Scientist: The target is a pyridoxamine 5'-phosphate oxidase family protein from a Schekmanbacteria bacterium.

Target sequence: MIELNEEVKKLLKDKSSIKILATIDEKGYPHVVIKDSMTVLETGEIAYAEDLDSSISNKNMVRSIWFDKPVSINVSKGNESYQIKGRPKKCIITGPLFKEFLLRERERTNNKADIQSVWIISAEELRNQNRELRRDEEWKKRPYFNIHLDRLKK

Starting binder: GENDSPEAMAELFKYINRLYQLSMRKLRREAKKEGKENEEIDIAELKEKYQNYILSQIKAAVEKLKQ

All structures and binding effects here are predictions from modelled interfaces, not measurements.

In the binder's first helix, A10 has no steady contact, while M24 lies against the target's I93 and Q116. If we introduce A10I and M24R, should we expect better binding?

Colleague: Yes, improvement is expected, and this becomes the baseline. I10 still has no steady partner. R24 keeps methionine's contacts and adds a salt bridge to the target's D53. Arginine's long stem and charged tip plausibly suit this spot, though the two changes share the credit.

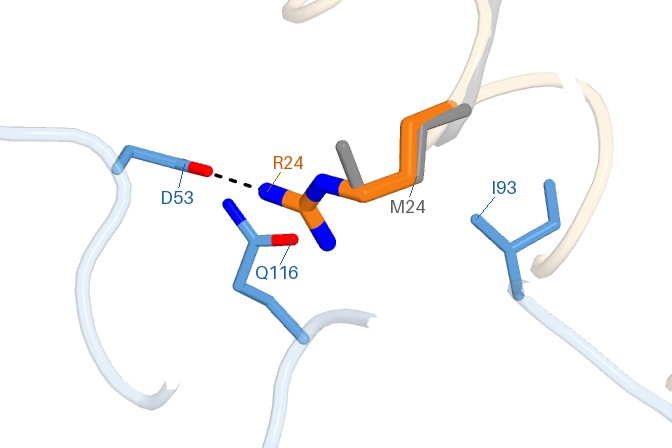
M24R beside the target's D53, I93 and Q116, with the old side chain gray, the new one orange and target residues blue. Throughout, dashed lines are the polar contacts of just the one model drawn; the text goes by what most predictions agree on, which may be fewer bonds.

Scientist: The binder's N17, also in the first helix, touches the target's K59 and V62, and R24 pairs with its D53. Are N17D and R24Q expected to enhance or reduce affinity?

Colleague: They are expected to reduce it. D17 touches only K59, and Q24 only the target's I93. Losing the salt bridge and some packing together may explain the decline.

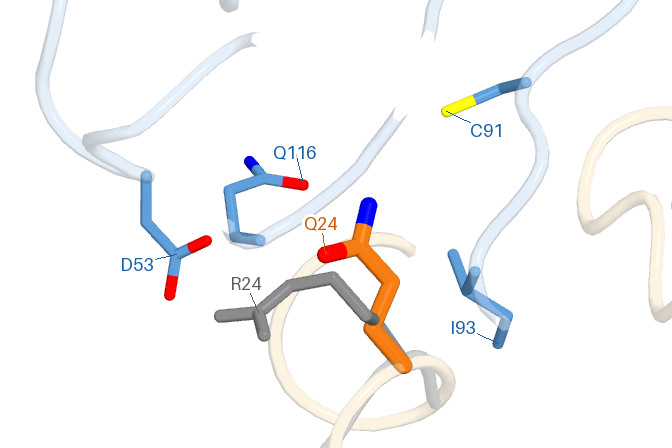
R24Q with the target's D53, C91, I93 and Q116.

Scientist: Starting again from those same contacts, does a variant with N17I and R24G outperform the baseline?

Colleague: No, it is predicted to bind far worse, and no reliable bound arrangement emerges. Glycine removes the side chain and tends to destabilize helices, either of which could matter, but isoleucine may contribute too.

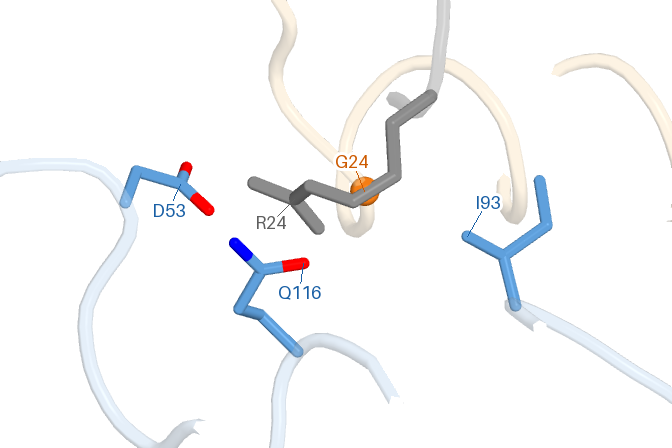
R24G with the target's D53, I93 and Q116.

Scientist: The binder's Y20, in the first helix, rests on the target's V62 and W66, and its loop residue E40 on the target's I92. Would Y20L and E40Y alter binding?

Colleague: Yes, it should be much weaker. The binder cannot be placed with confidence, so any reason is tentative, but leucine may be a poor substitute for a broad ring against tryptophan.

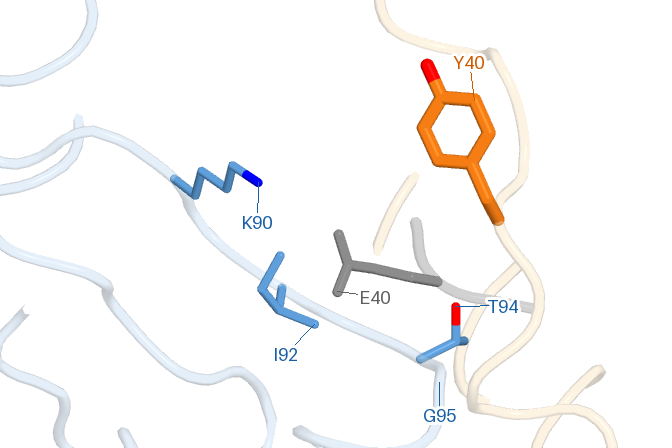
E40Y, overlaid on the earlier design's pose, with the target's K90, I92, T94 and G95.

Scientist: The binder's R24 contacts the target's D53, I93 and Q116, while its loop residue N38 just grazes the target's G95 and P96. Should we expect R24G with N38A to help?

Colleague: No, expect a large decline. The binder shifts: G24 makes a backbone hydrogen bond to Q116, and A38 meets I93. The binder's L22 finds new contacts, but its F13 leaves the target's E26, R63 and F67. Both glycine variants fare badly, suggesting that position 24 needs a side chain.

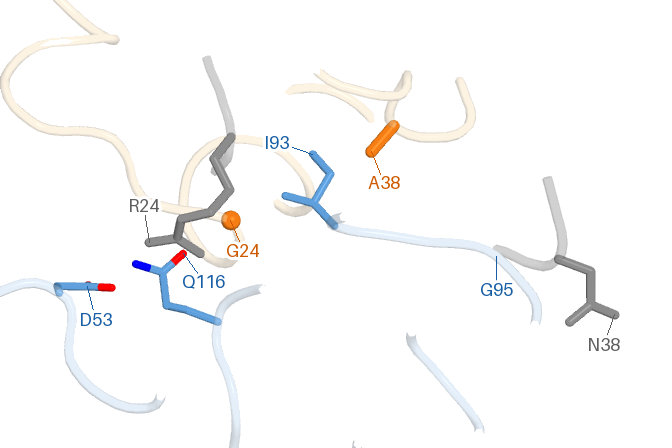
R24G and N38A with the target's D53, I93, G95 and Q116.

Scientist: The binder's first helix touches the target's W66 through L19, and its E40 lies on the target's I92. Which way are L19E and E40D expected to move affinity?

Colleague: Sharply down, with no dependable pose. A charge beside the tryptophan could be costly, as could shortening the side chain that covers I92. This pair cannot separate the two.

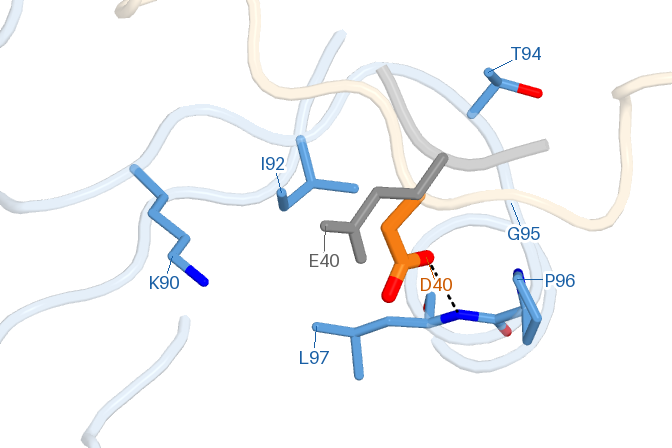
E40D with the target's K90, I92 and T94 through L97.

Scientist: In the binder's first helix, I16 fits against the target's W66 and F67, and R24 bridges to its D53. Does I16V with R24L beat the baseline?

Colleague: No, predicted binding is far poorer. V16 keeps W66 but loses F67. L24 still lies on the target's I93 and Q116, without the salt bridge. Valine may simply be too short for the aromatic patch, although leucine could share the blame.

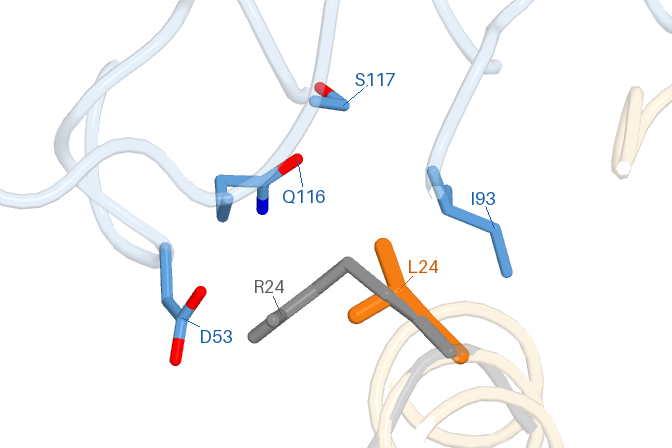
R24L with the target's D53, I93, Q116 and S117.

Scientist: In the binder's second helix, A44 sits against the target's I65, and L46 brushes its W66. Would A44S and L46I make any difference?

Colleague: Yes, stronger binding is predicted, and both enter the baseline. The new residues touch the same partners, while the binder's I10 now reaches the target's E26. A subtle repositioning is possible, but the local contacts don't explain the gain.

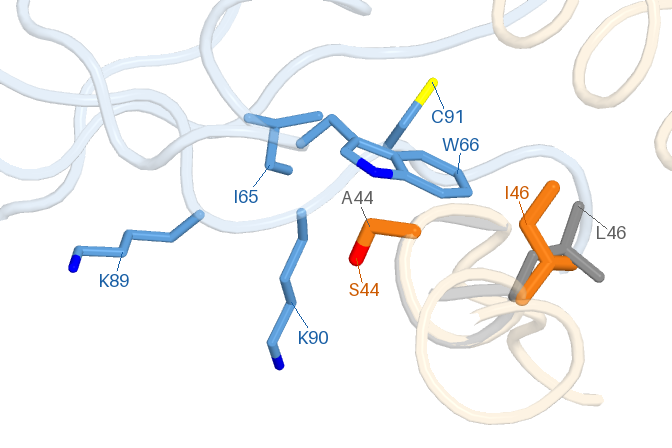
A44S and L46I with the target's I65, W66, K89, K90 and C91.

Scientist: In this baseline, the binder's N17 touches the target's K59, and its Q57, in the third helix, has no steady partner. If we introduce N17Q and Q57E, should we expect improvement?

Colleague: No, expect no meaningful change, so the baseline stays. Q17 touches K59 and the target's V62, and hydrogen-bonds to the K59 backbone. Meanwhile the binder's I10 and R28 lose contact with the target's E26 and F98, respectively, perhaps offsetting that.

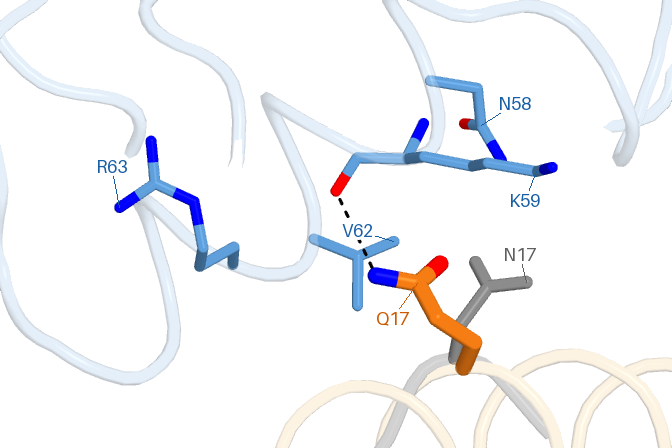
N17Q with the target's N58, K59, V62 and R63.

Scientist: The binder's I16 nestles against the target's W66 and F67, and its loop residue E39 makes a backbone hydrogen bond to the target's T94. Are I16W and E39Y expected to raise or lower affinity?

Colleague: To lower it greatly, and the modelled placement is unreliable. Tryptophan may crowd the aromatic patch. Together with the valine result, this hints that isoleucine's size suits position 16, though neither substitution comes alone.

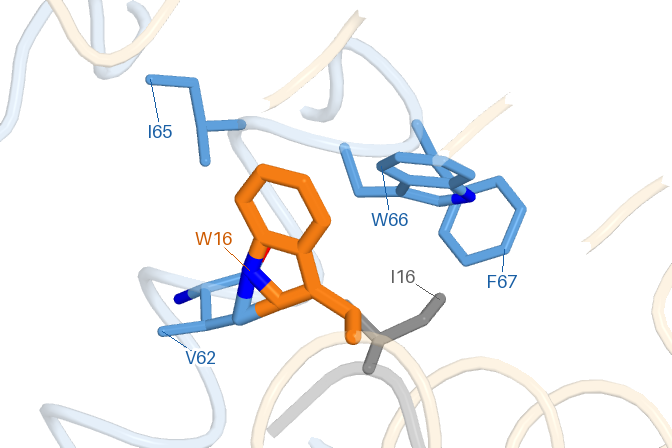
I16W with the target's V62, I65, W66 and F67.

Scientist: The binder's Y20 covers the target's V62 and W66, and its R24 pairs with the target's D53. Does Y20F with R24E outperform the baseline?

Colleague: No, it is predicted to fall far short, with no convincing complex. Phenylalanine removes only a hydroxyl, whereas glutamate reverses the charge near D53, so repulsion is the likelier cause.

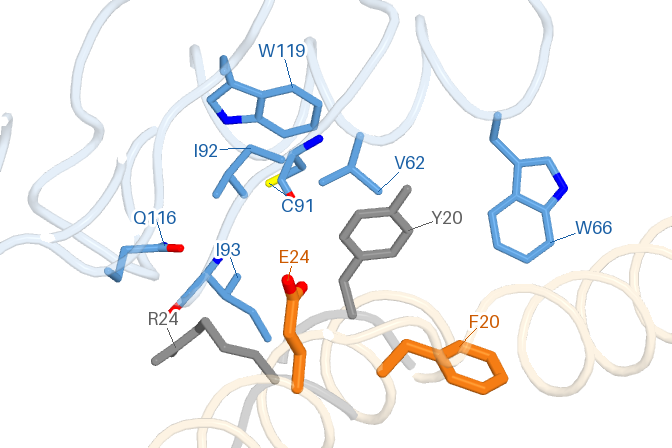
Y20F and R24E, overlaid on the earlier design's pose, with target residues including V62, W66, I93 and Q116.

Scientist: Take the binder's Y20 again, on the target's V62 and W66, and its I54, a loop residue with no steady contact in this baseline. Would Y20F with I54S bind any differently?

Colleague: Yes, more strongly by prediction, and this is the new baseline. F20 keeps both contacts and adds the target's I65, while S54 has no steady partner. The binder's Y50 gains the target's W66, and its R28 loses the target's F98. A ring without the hydroxyl may fit this hydrophobic patch better, though I54S could contribute. The result also points to R24E as the trouble in the previous variant.

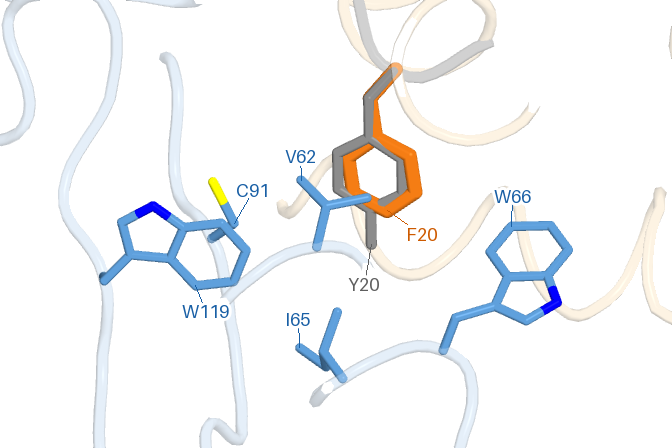
Y20F with the target's V62, I65, W66, C91 and W119.

Scientist: The binder's R28, in the first helix, hydrogen-bonds to the backbone of the target's I93 and Q116, and its E40 touches the target's I92. Should R28K and E40R improve things?

Colleague: No, little change is expected, and neither is kept. K28 preserves those bonds and leans on I93 and the target's T94. R40 still covers I92, despite a like charge nearby on the target's K90. Apparently lysine can stand in at 28, and 40 need not be acidic.

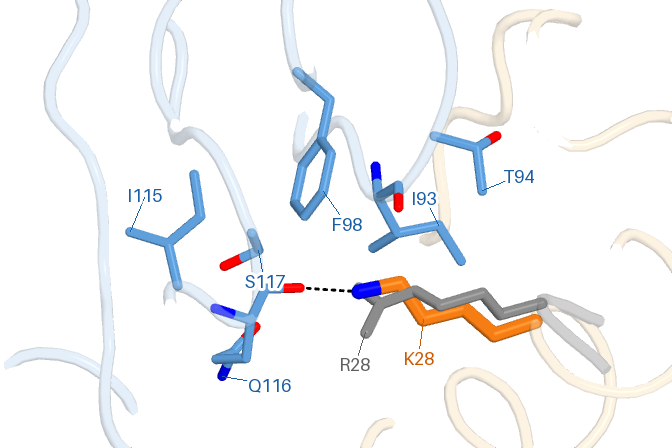
R28K with the target's I93, T94, F98, I115, Q116 and S117.

Scientist: The binder's R24 bridges to the target's D53, and its I46 only skims the target's W66. Are R24M and I46Y expected to be enhancing or reducing?

Colleague: Reducing, by prediction. M24 keeps the packing on the target's I93 and Q116 but loses the bridge, and Y46 finds no steady contact. The binder's K47 gains a hydrogen bond to the backbone of the target's I65, apparently without compensating. Either change could be responsible.

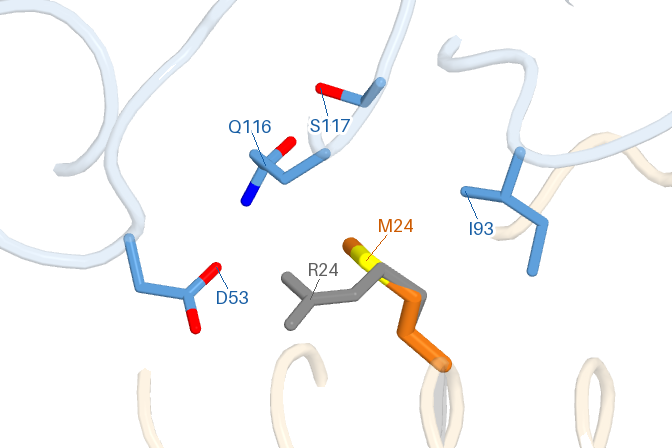
R24M with the target's D53, I93, Q116 and S117.

Scientist: The binder's R28 bonds to the backbone of the target's I93 and Q116. Its loop residue D42 touches the target's K90 and bonds to the backbone of C91. Does R28P with D42P outperform the baseline?

Colleague: No, it is predicted to do far worse and has no trustworthy pose. Proline cannot donate hydrogen bonds and restricts the backbone, so it may disrupt both the helix and the loop.

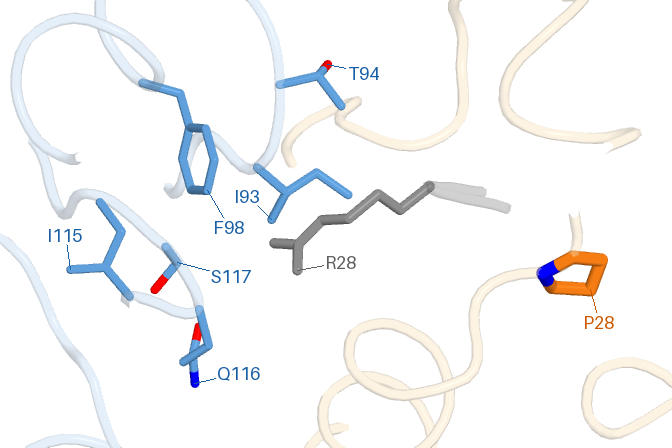
R28P, overlaid on the earlier design's pose, with target residues including I93, T94 and Q116.

Scientist: The binder's L27 lightly touches the target's I93, next to those backbone bonds from R28. Would L27W and R28Y affect binding?

Colleague: Yes, it should be much weaker. The binder moves, putting W27 on the target's T94 and leaving Y28 just within reach of its K99. New contacts form near the binder's N-terminus, but its I10 and F13 lose the target's E26, and F13 also loses R63. The bulky rings probably cannot replace arginine's bonds in the original orientation.

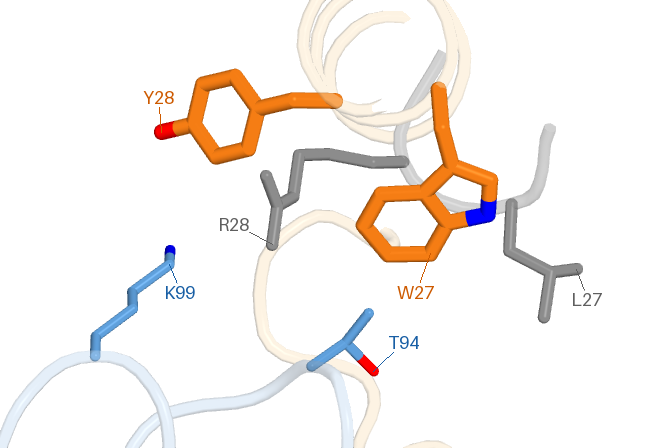
R28Y and L27W, with the old binder overlaid on the new pose, beside the target's T94 and K99.

Scientist: The binder's N38 grazes the target's G95 and P96. Its I43, starting the second helix, pairs backbones with the target's C91 and packs against C91 and I93. If we introduce N38E and I43F, should we expect a gain?

Colleague: No, expect a steep decline. F43 keeps the same contacts, and E38 merely adds a faint one with the target's K99. The ring might strain a snug site, but the contacts don't account for the loss.

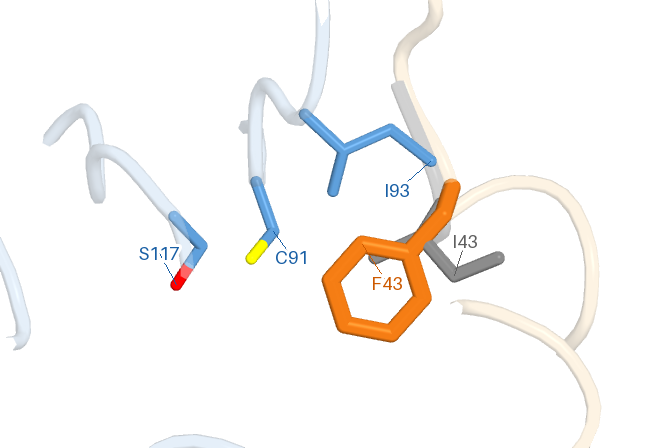
I43F with the target's C91, I93 and S117.

Scientist: The binder's R24 pairs with the target's D53, and its S44 sits on the target's I65. What are R24M and S44A, both reversions, expected to do to affinity?

Colleague: Neither raise nor lower it appreciably, so the baseline holds. M24 lies on the target's I93 and Q116, and A44 on I65. The salt bridge therefore looks dispensable here, which makes I46Y the stronger suspect in the earlier methionine variant.

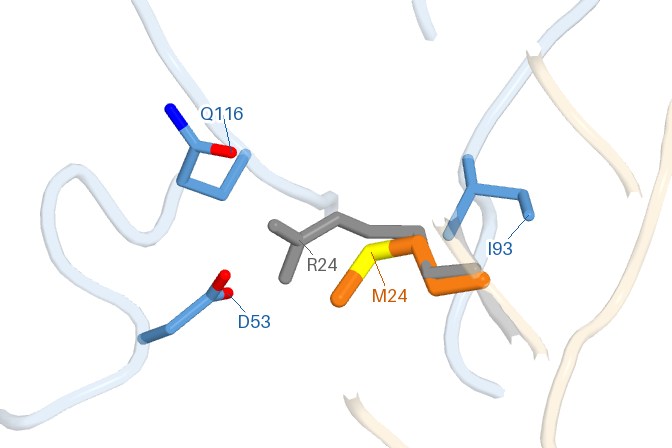
R24M with the target's D53, I93 and Q116.

Scientist: The binder's N17 touches the target's K59 and V62, and its loop residue E37 pairs backbones with the target's G95. Does N17E with E37D outperform the baseline?

Colleague: No, they are predicted to perform alike, and neither change is kept. E17 touches only K59, and the binder's I10 loses the target's E26. D37 retains the bond to G95, presumably because it involves only the main chain.

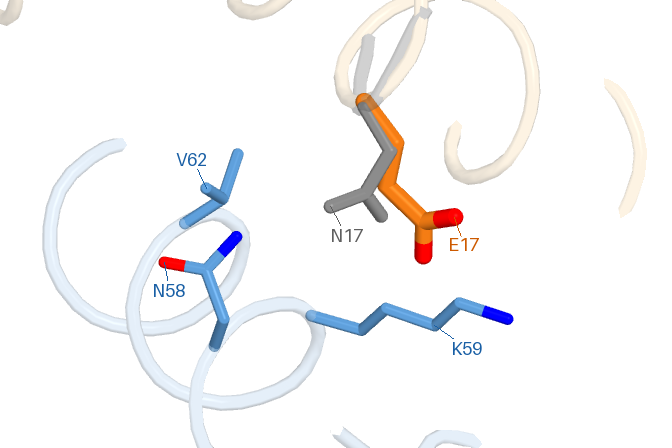
N17E with the target's N58, K59 and V62.

Scientist: Which design comes out best overall?

Colleague: The one carrying A10I, Y20F, M24R, A44S, L46I and I54S. It has a confidently modelled interface and is predicted to bind far better than the start.

Final binder: GENDSPEAMIELFKYINRLFQLSRRKLRREAKKEGKENEEIDISEIKEKYQNYSLSQIKAAVEKLKQ

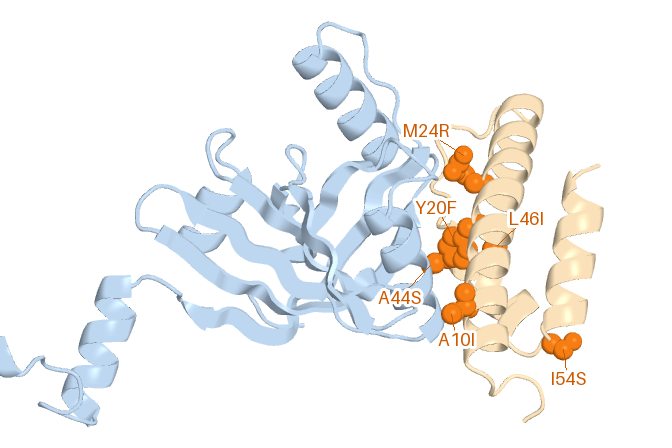
The final complex, with the target pale blue, the binder pale orange and side chains that differ from the start as orange spheres.

Scientist: So what does this target want from a binder?

Colleague: With changes always paired, single positions remain inferences. The predictions favor hydrophobic cover for the target's V62, I65, W66 and F67, supplied by the binder's F13, a medium-sized I16 and an aromatic ring at 20, with its K47 and Y50 also on W66.

Near the target's I93 and Q116, they favor arginine or methionine at binder position 24, and arginine or lysine at 28 to bond to the backbone. The binder's R25 also pairs with the target's D53. Binder residues 37 to 43 should keep their hydrogen bonds along the target's C91 to G95, with a long, flexible side chain at 40 and isoleucine at 43. Position 17 accepts several polar residues, and 44 either alanine or serine.

The predictions disfavor variants with glycine or a negative charge at binder position 24, a charge at 19, prolines at 28 and 42, or bulky rings at 16, 27, 28, 40, 43 or 46.